The target is a zinc ribbon domain-containing protein from Eubacteriales.

Target sequence: MFNRARLLRTADGNQISSGNRYSSKYLLSNLLVCGDCGGGFRRRTERGKIVWRCGTRMEKGKTECKNSPTLNDQYVRDMLGKVVCNGEYDENVVKVRVKRIDVYDKQLIICYAEKERYQICELE

Starting binder sequence: QPFLPLLPKLKRKLTKKEIIEFLIYAYRTQIKTGELHFIPYKYLSKSQIRFYRRRMSIFLEFKNSGDEEEFRKKLNQ

All structures and effects on binding described here come from computation, not from experiment.

## Y41→S

In what direction, if any, does Y41→S in the binder move binding?

Prediction: Sharply downward from the starting design, which is the first reference. In a binder loop, Y41 rests against target R100, whereas the serine mutant has no reliably modelled pose. Serine is probably too small to replace the ring's broad contact with the arginine.

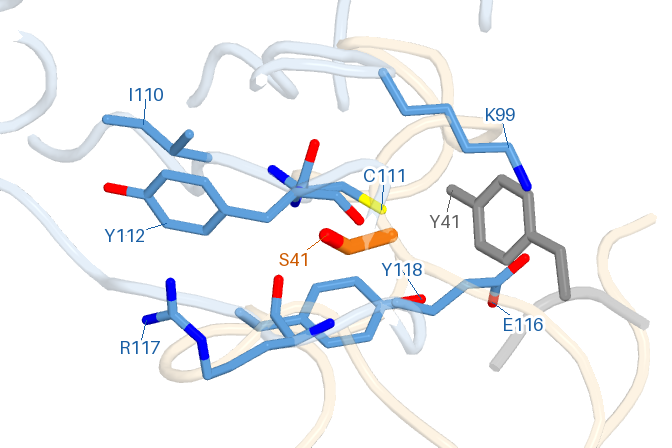
Y41→S overlaid on the reference pose near target K99, E116 and Y118, with the old side chain gray, the new one orange and target residues blue. Throughout, dashed lines are the polar contacts of just the one model drawn; the discussion ignores those that don't recur across predictions.

## S57→R

Is the S57→R mutant a stronger binder than the reference, or a weaker one?

Prediction: A much weaker one. S57, in the binder's third helix, lies against target Y104. With arginine, no dependable pose emerges, which suggests that a long, charged side chain does not fit here.

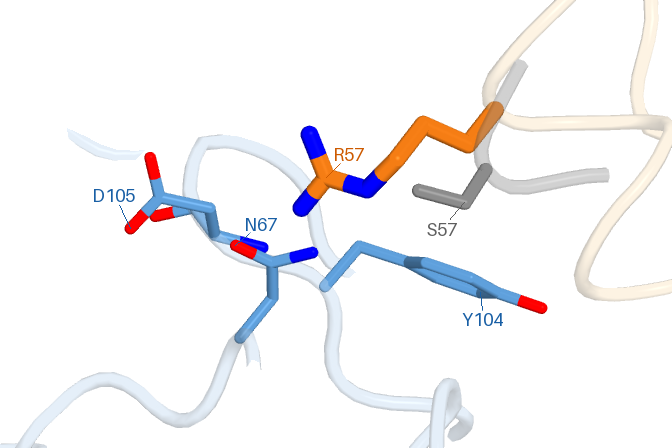
S57→R overlaid on the reference pose near target N67, Y104 and D105.

## F38→M

What happens to binding if F38→M is introduced?

Prediction: Binding increases, and this mutant becomes the reference. The binder's loop residue F38 touches target I109, Y118 and I120. Methionine gives up I120, but the pose shifts so that binder L36 reaches target Y118 and binder L60 reaches target I120. A flexible, nonpolar chain may let its neighbours settle better than a rigid ring does.

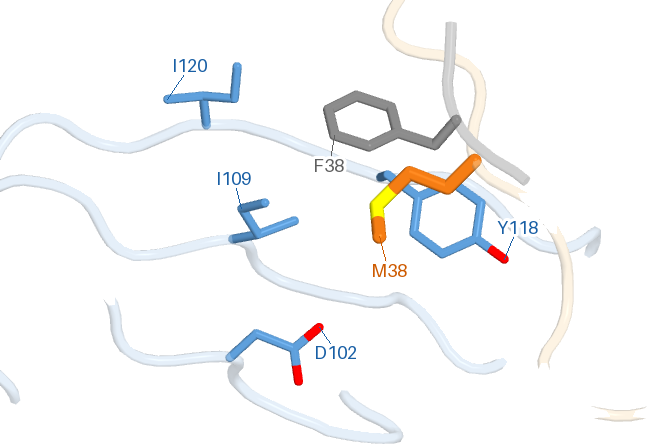
F38→M with target D102, I109, Y118 and I120.

## Y41→S with M38

With M38 in place, is Y41→S a gain, a loss or neutral for binding?

Prediction: A large loss. Y41 still leans on target R100 in the reference, and serine again leaves the pose uncertain. The tyrosine appears to matter in both backgrounds.

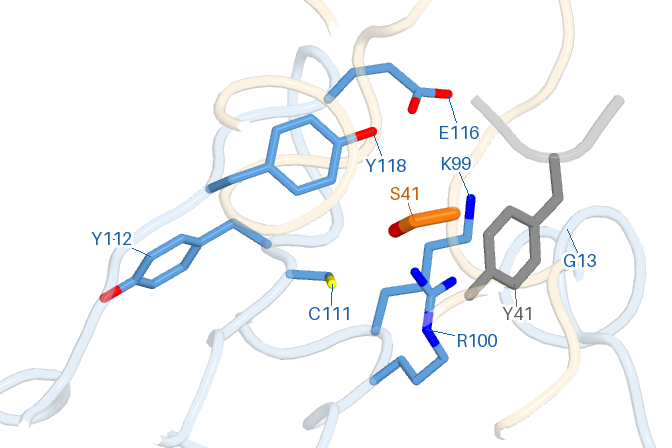
Y41→S overlaid on the reference pose near target R100, E116 and Y118.

## R53→F

Which way, if any, does R53→F move binding?

Prediction: Steeply downward. From the third helix, R53 lies over target G35 and G38 and hydrogen bonds to the backbone of target C37. Phenylalanine keeps the glycine contacts and adds target V33, but cannot form that bond. This target loop seems to favor a polar partner over extra nonpolar surface.

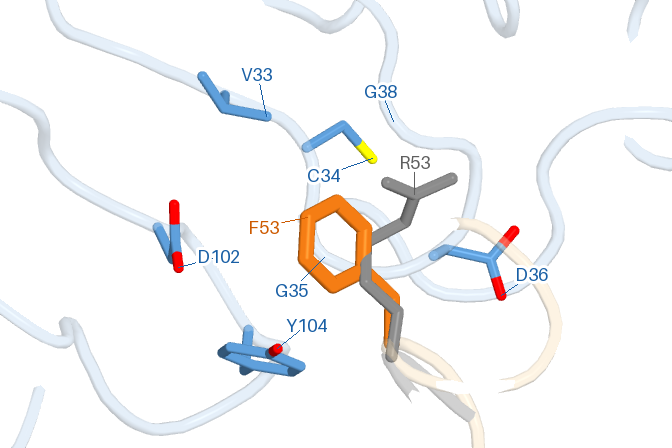
R53→F with target V33, G35, G38 and Y104.

## I49→Q

Does I49→Q make a stronger binder or a weaker one?

Prediction: Neither; it binds about equally. I49, in the third helix, has no lasting contact with the target. Glutamine only grazes target N14 in a shifted pose, apparently too lightly to matter, and the reference keeps I49.

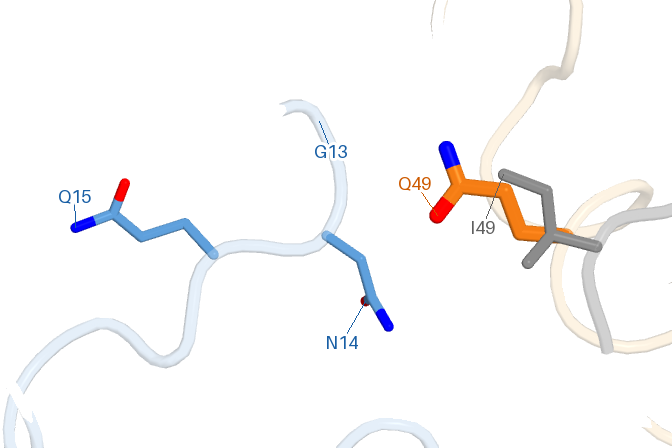
I49→Q with target G13, N14 and Q15.

## K63→R

Suppose K63→R is introduced: what happens to binding?

Prediction: Binding stays about level, so K63 remains. This third-helix lysine lies against target I120 and forms a salt bridge with target E122. Arginine, also long and positively charged, does the same.

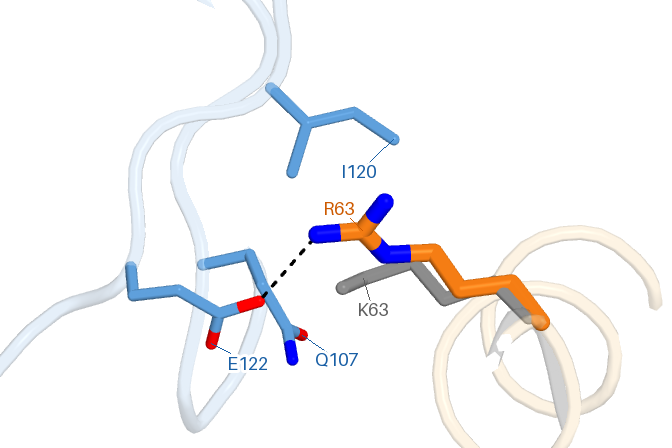
K63→R with target Q107, I120 and E122.

## P40→H

Does P40→H count as a gain, a loss or neutral?

Prediction: A large loss. The loop residue P40 sits against target E116. In a shifted pose, histidine instead meets target R9, T10 and A11, hydrogen bonding to the backbone of the last two. These bonds may not make up for losing proline's rigidity and its original placement.

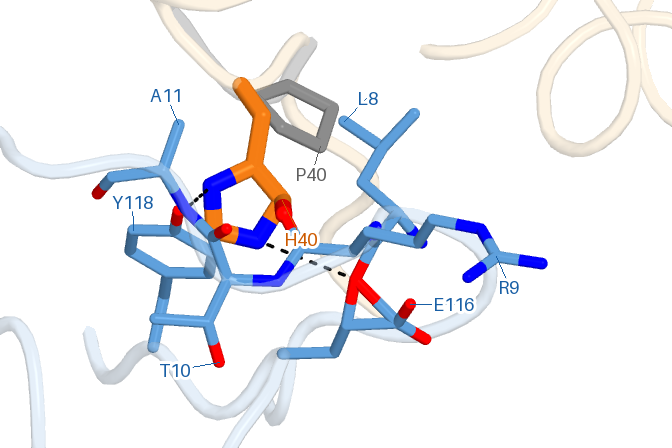
P40→H with target R9, T10, A11 and E116.

## L36→Y

In what direction, if any, does L36→Y take binding?

Prediction: Far downward. The binder's loop residue L36 nestles against target Y118 and I120, while the tyrosine mutant cannot be placed with confidence. A larger ring with a polar tip probably fits this patch poorly.

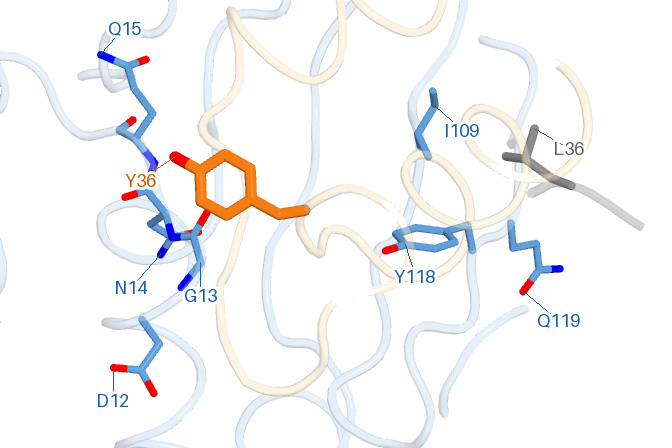
L36→Y overlaid on the reference pose near target Q15, I109 and Y118.

## Q30→Y

Which better describes the Q30→Y mutant, a stronger binder or a weaker one?

Prediction: A stronger binder, and it becomes the reference, retaining M38. Q30, in the second helix, makes no persistent target contact, but tyrosine reaches target I120. The pose shifts, and binder K63 also meets target Q107. The ring plausibly helps by covering more of the nonpolar isoleucine.

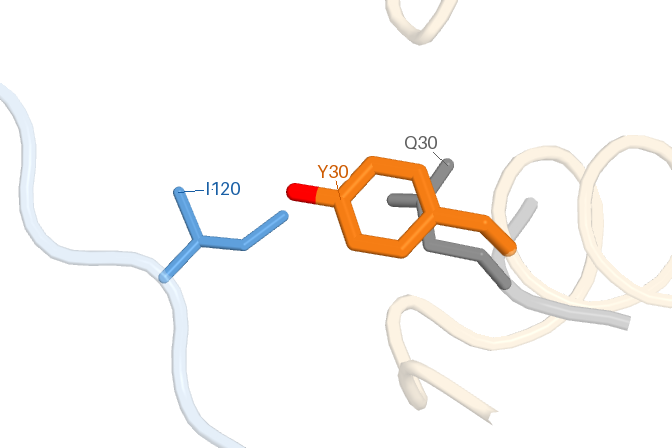
Q30→Y with target I120.

## M38→F

What happens to binding with M38→F, now that Y30 is present?

Prediction: Binding decreases greatly. Phenylalanine touches target I109 and Y118 just as methionine does, but the pose moves. Binder M56 gains target I109, while binder Y30, L36 and P40 lose target I120, Y118 and E116, respectively. The ring's cost seems to fall on the surrounding contacts.

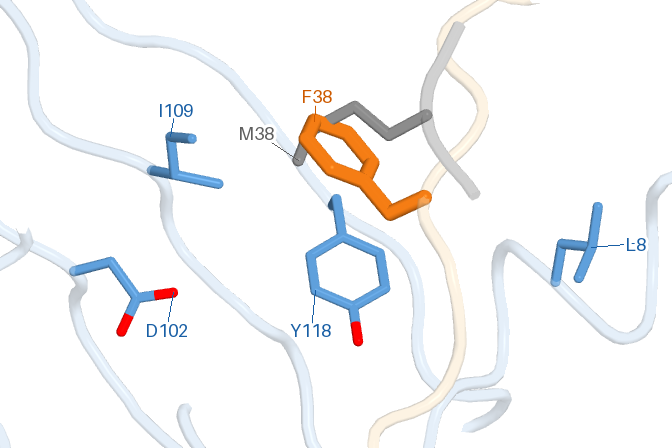
M38→F with target L8, D102, I109 and Y118.

## M38→W

Is M38→W a gain, a loss or neutral?

Prediction: A large loss. Tryptophan also keeps target I109 and Y118 and shifts the pose. Those contacts alone do not explain the drop, though both aromatic results suggest that this site suits a slimmer, more flexible side chain.

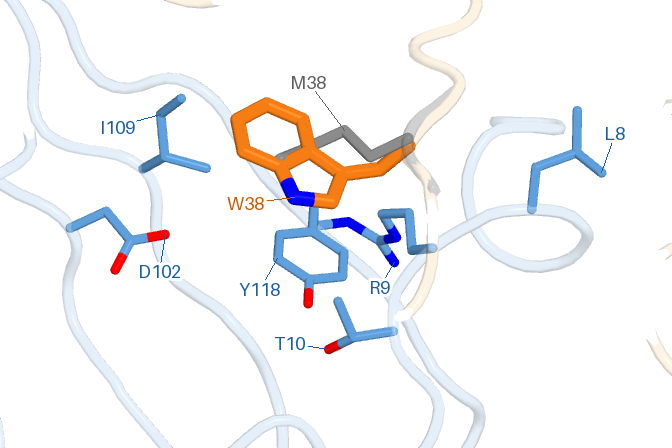
M38→W, with the old binder overlaid on the new pose, near target T10, I109 and Y118.

## K46→R

Which way, if any, does K46→R move binding?

Prediction: Neither way; it stays about the same. Neither lysine nor arginine at this third-helix position steadily engages the target, and the charge is conserved. The reference keeps K46.

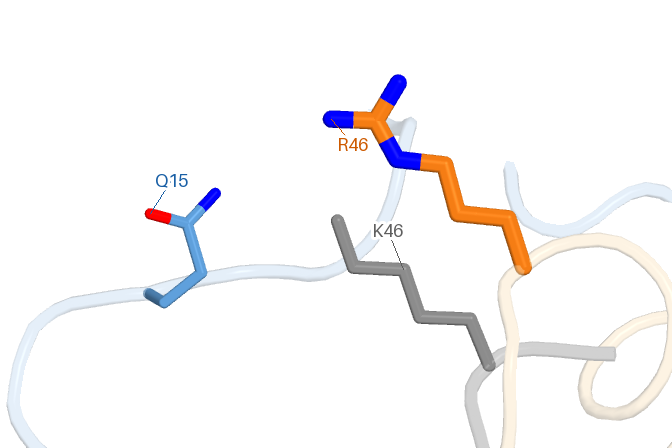
K46→R with target Q15.

## K63→Y

Is the K63→Y mutant stronger or weaker than the reference?

Prediction: Neither; it binds comparably, so K63 stays. Tyrosine keeps target I120, loses target Q107 and trades the salt bridge with target E122 for a hydrogen bond. Binder R53 also loses a backbone hydrogen bond with target Y104. Since lysine, arginine and tyrosine all serve, reach and a hydrogen-bond donor may matter more than charge.

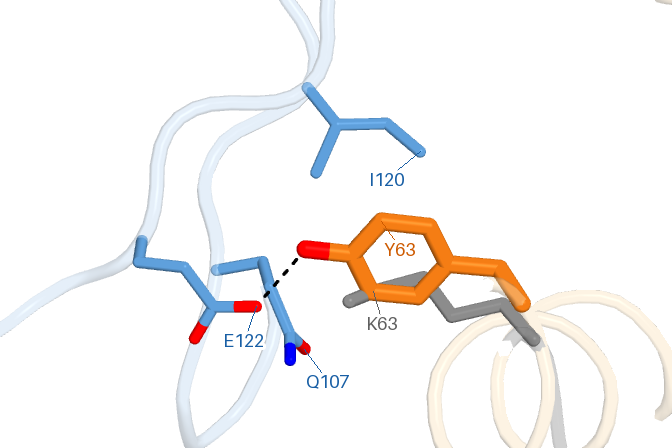
K63→Y with target Q107, I120 and E122.

## S47→K

If S47→K is introduced, what happens to binding?

Prediction: Binding stays roughly put, and the mutation is not kept. Neither side chain at this third-helix position holds a target contact, so the added charge probably has no partner.

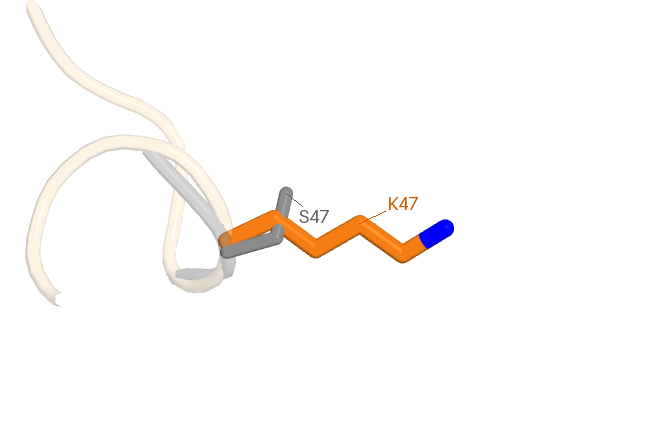
S47→K, with no target residue near enough to be drawn.

## Y30→N

Should Y30→N be labelled a gain, a loss or neutral?

Prediction: A loss. Asparagine gives up the tyrosine's contact with target I120, and binder K63 loses target Q107, although binder M56 picks up target I109. Like the original glutamine, this polar amide seems unable to cover the isoleucine.

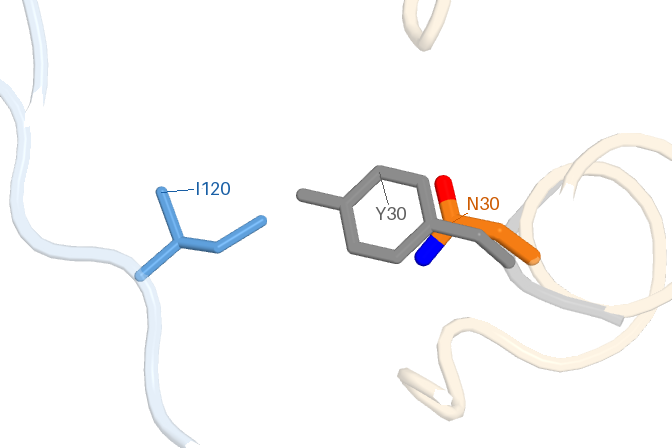
Y30→N with target I120.

## L4→E

In what direction, if any, does L4→E move binding?

Prediction: Neither up nor down to any real extent. The pose shifts, but neither leucine nor glutamate at this first-helix position stays in touch with the target. The reference keeps L4.

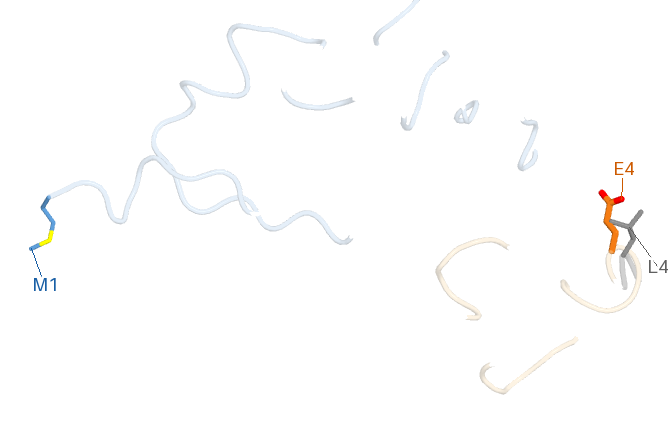
L4→E with target M1.

## K42→H

Does K42→H give a stronger binder or a weaker one?

Prediction: Neither; it binds much like the reference and is not carried forward. Although next to Y41 in the binder loop, neither lysine nor histidine makes a sustained target contact, and the accompanying shift in pose has little effect.

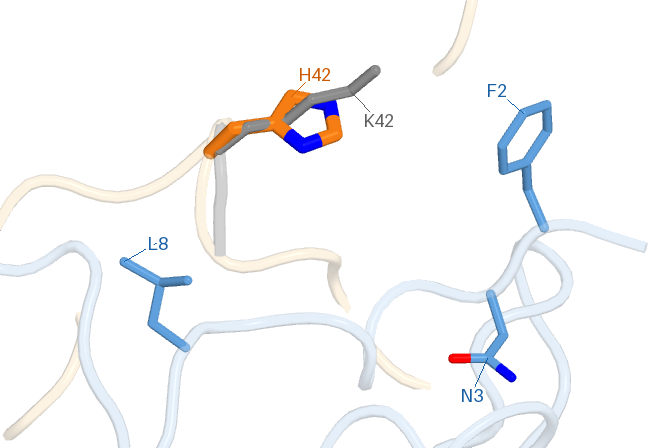
K42→H with target F2, N3 and L8.

## The resulting design

The best design carries F38→M and Q30→Y. It has a confidently modelled interface and is predicted to bind far better than the starting design.

Final binder sequence: QPFLPLLPKLKRKLTKKEIIEFLIYAYRTYIKTGELHMIPYKYLSKSQIRFYRRRMSIFLEFKNSGDEEEFRKKLNQ

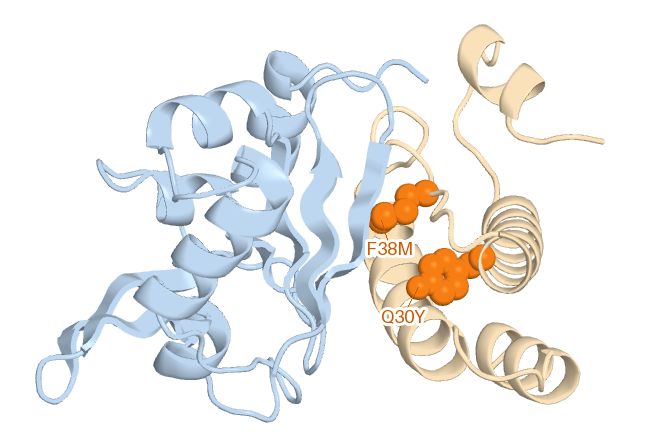
The whole final complex, with the target pale blue, the binder pale orange and the side chains that differ from the start as orange spheres.

## What this target wants

The predictions favor close, nonpolar coverage of the target's strand residues I109, Y118 and I120. Binder L36, M38 and L60 supply it, with Y30 adding a ring against target I120. Position 38 does best with flexible methionine, and position 36 prefers leucine to tyrosine. In the same binder loop, the predictions favor proline at 40 against target E116 and tyrosine at 41 against target R100.

On the binder's third helix, they favor arginine at 53, with its hydrogen bonding, beside target G35 and G38, and small serine at 57 against target Y104. Position 63 accepts lysine, arginine or tyrosine, each spanning target I120 and E122. Binder M56 and L60 also touch target Y104, and binder R54 forms a salt bridge with target D36, but these positions are untested.

The predictions argue against aromatic replacements at binder positions 36, 38 and 53, polar amides at 30, histidine at 40, serine at 41 and arginine at 57. The mutations tried at 4, 42, 46, 47 and 49, where the binder has little or no target contact, make no appreciable difference to predicted binding.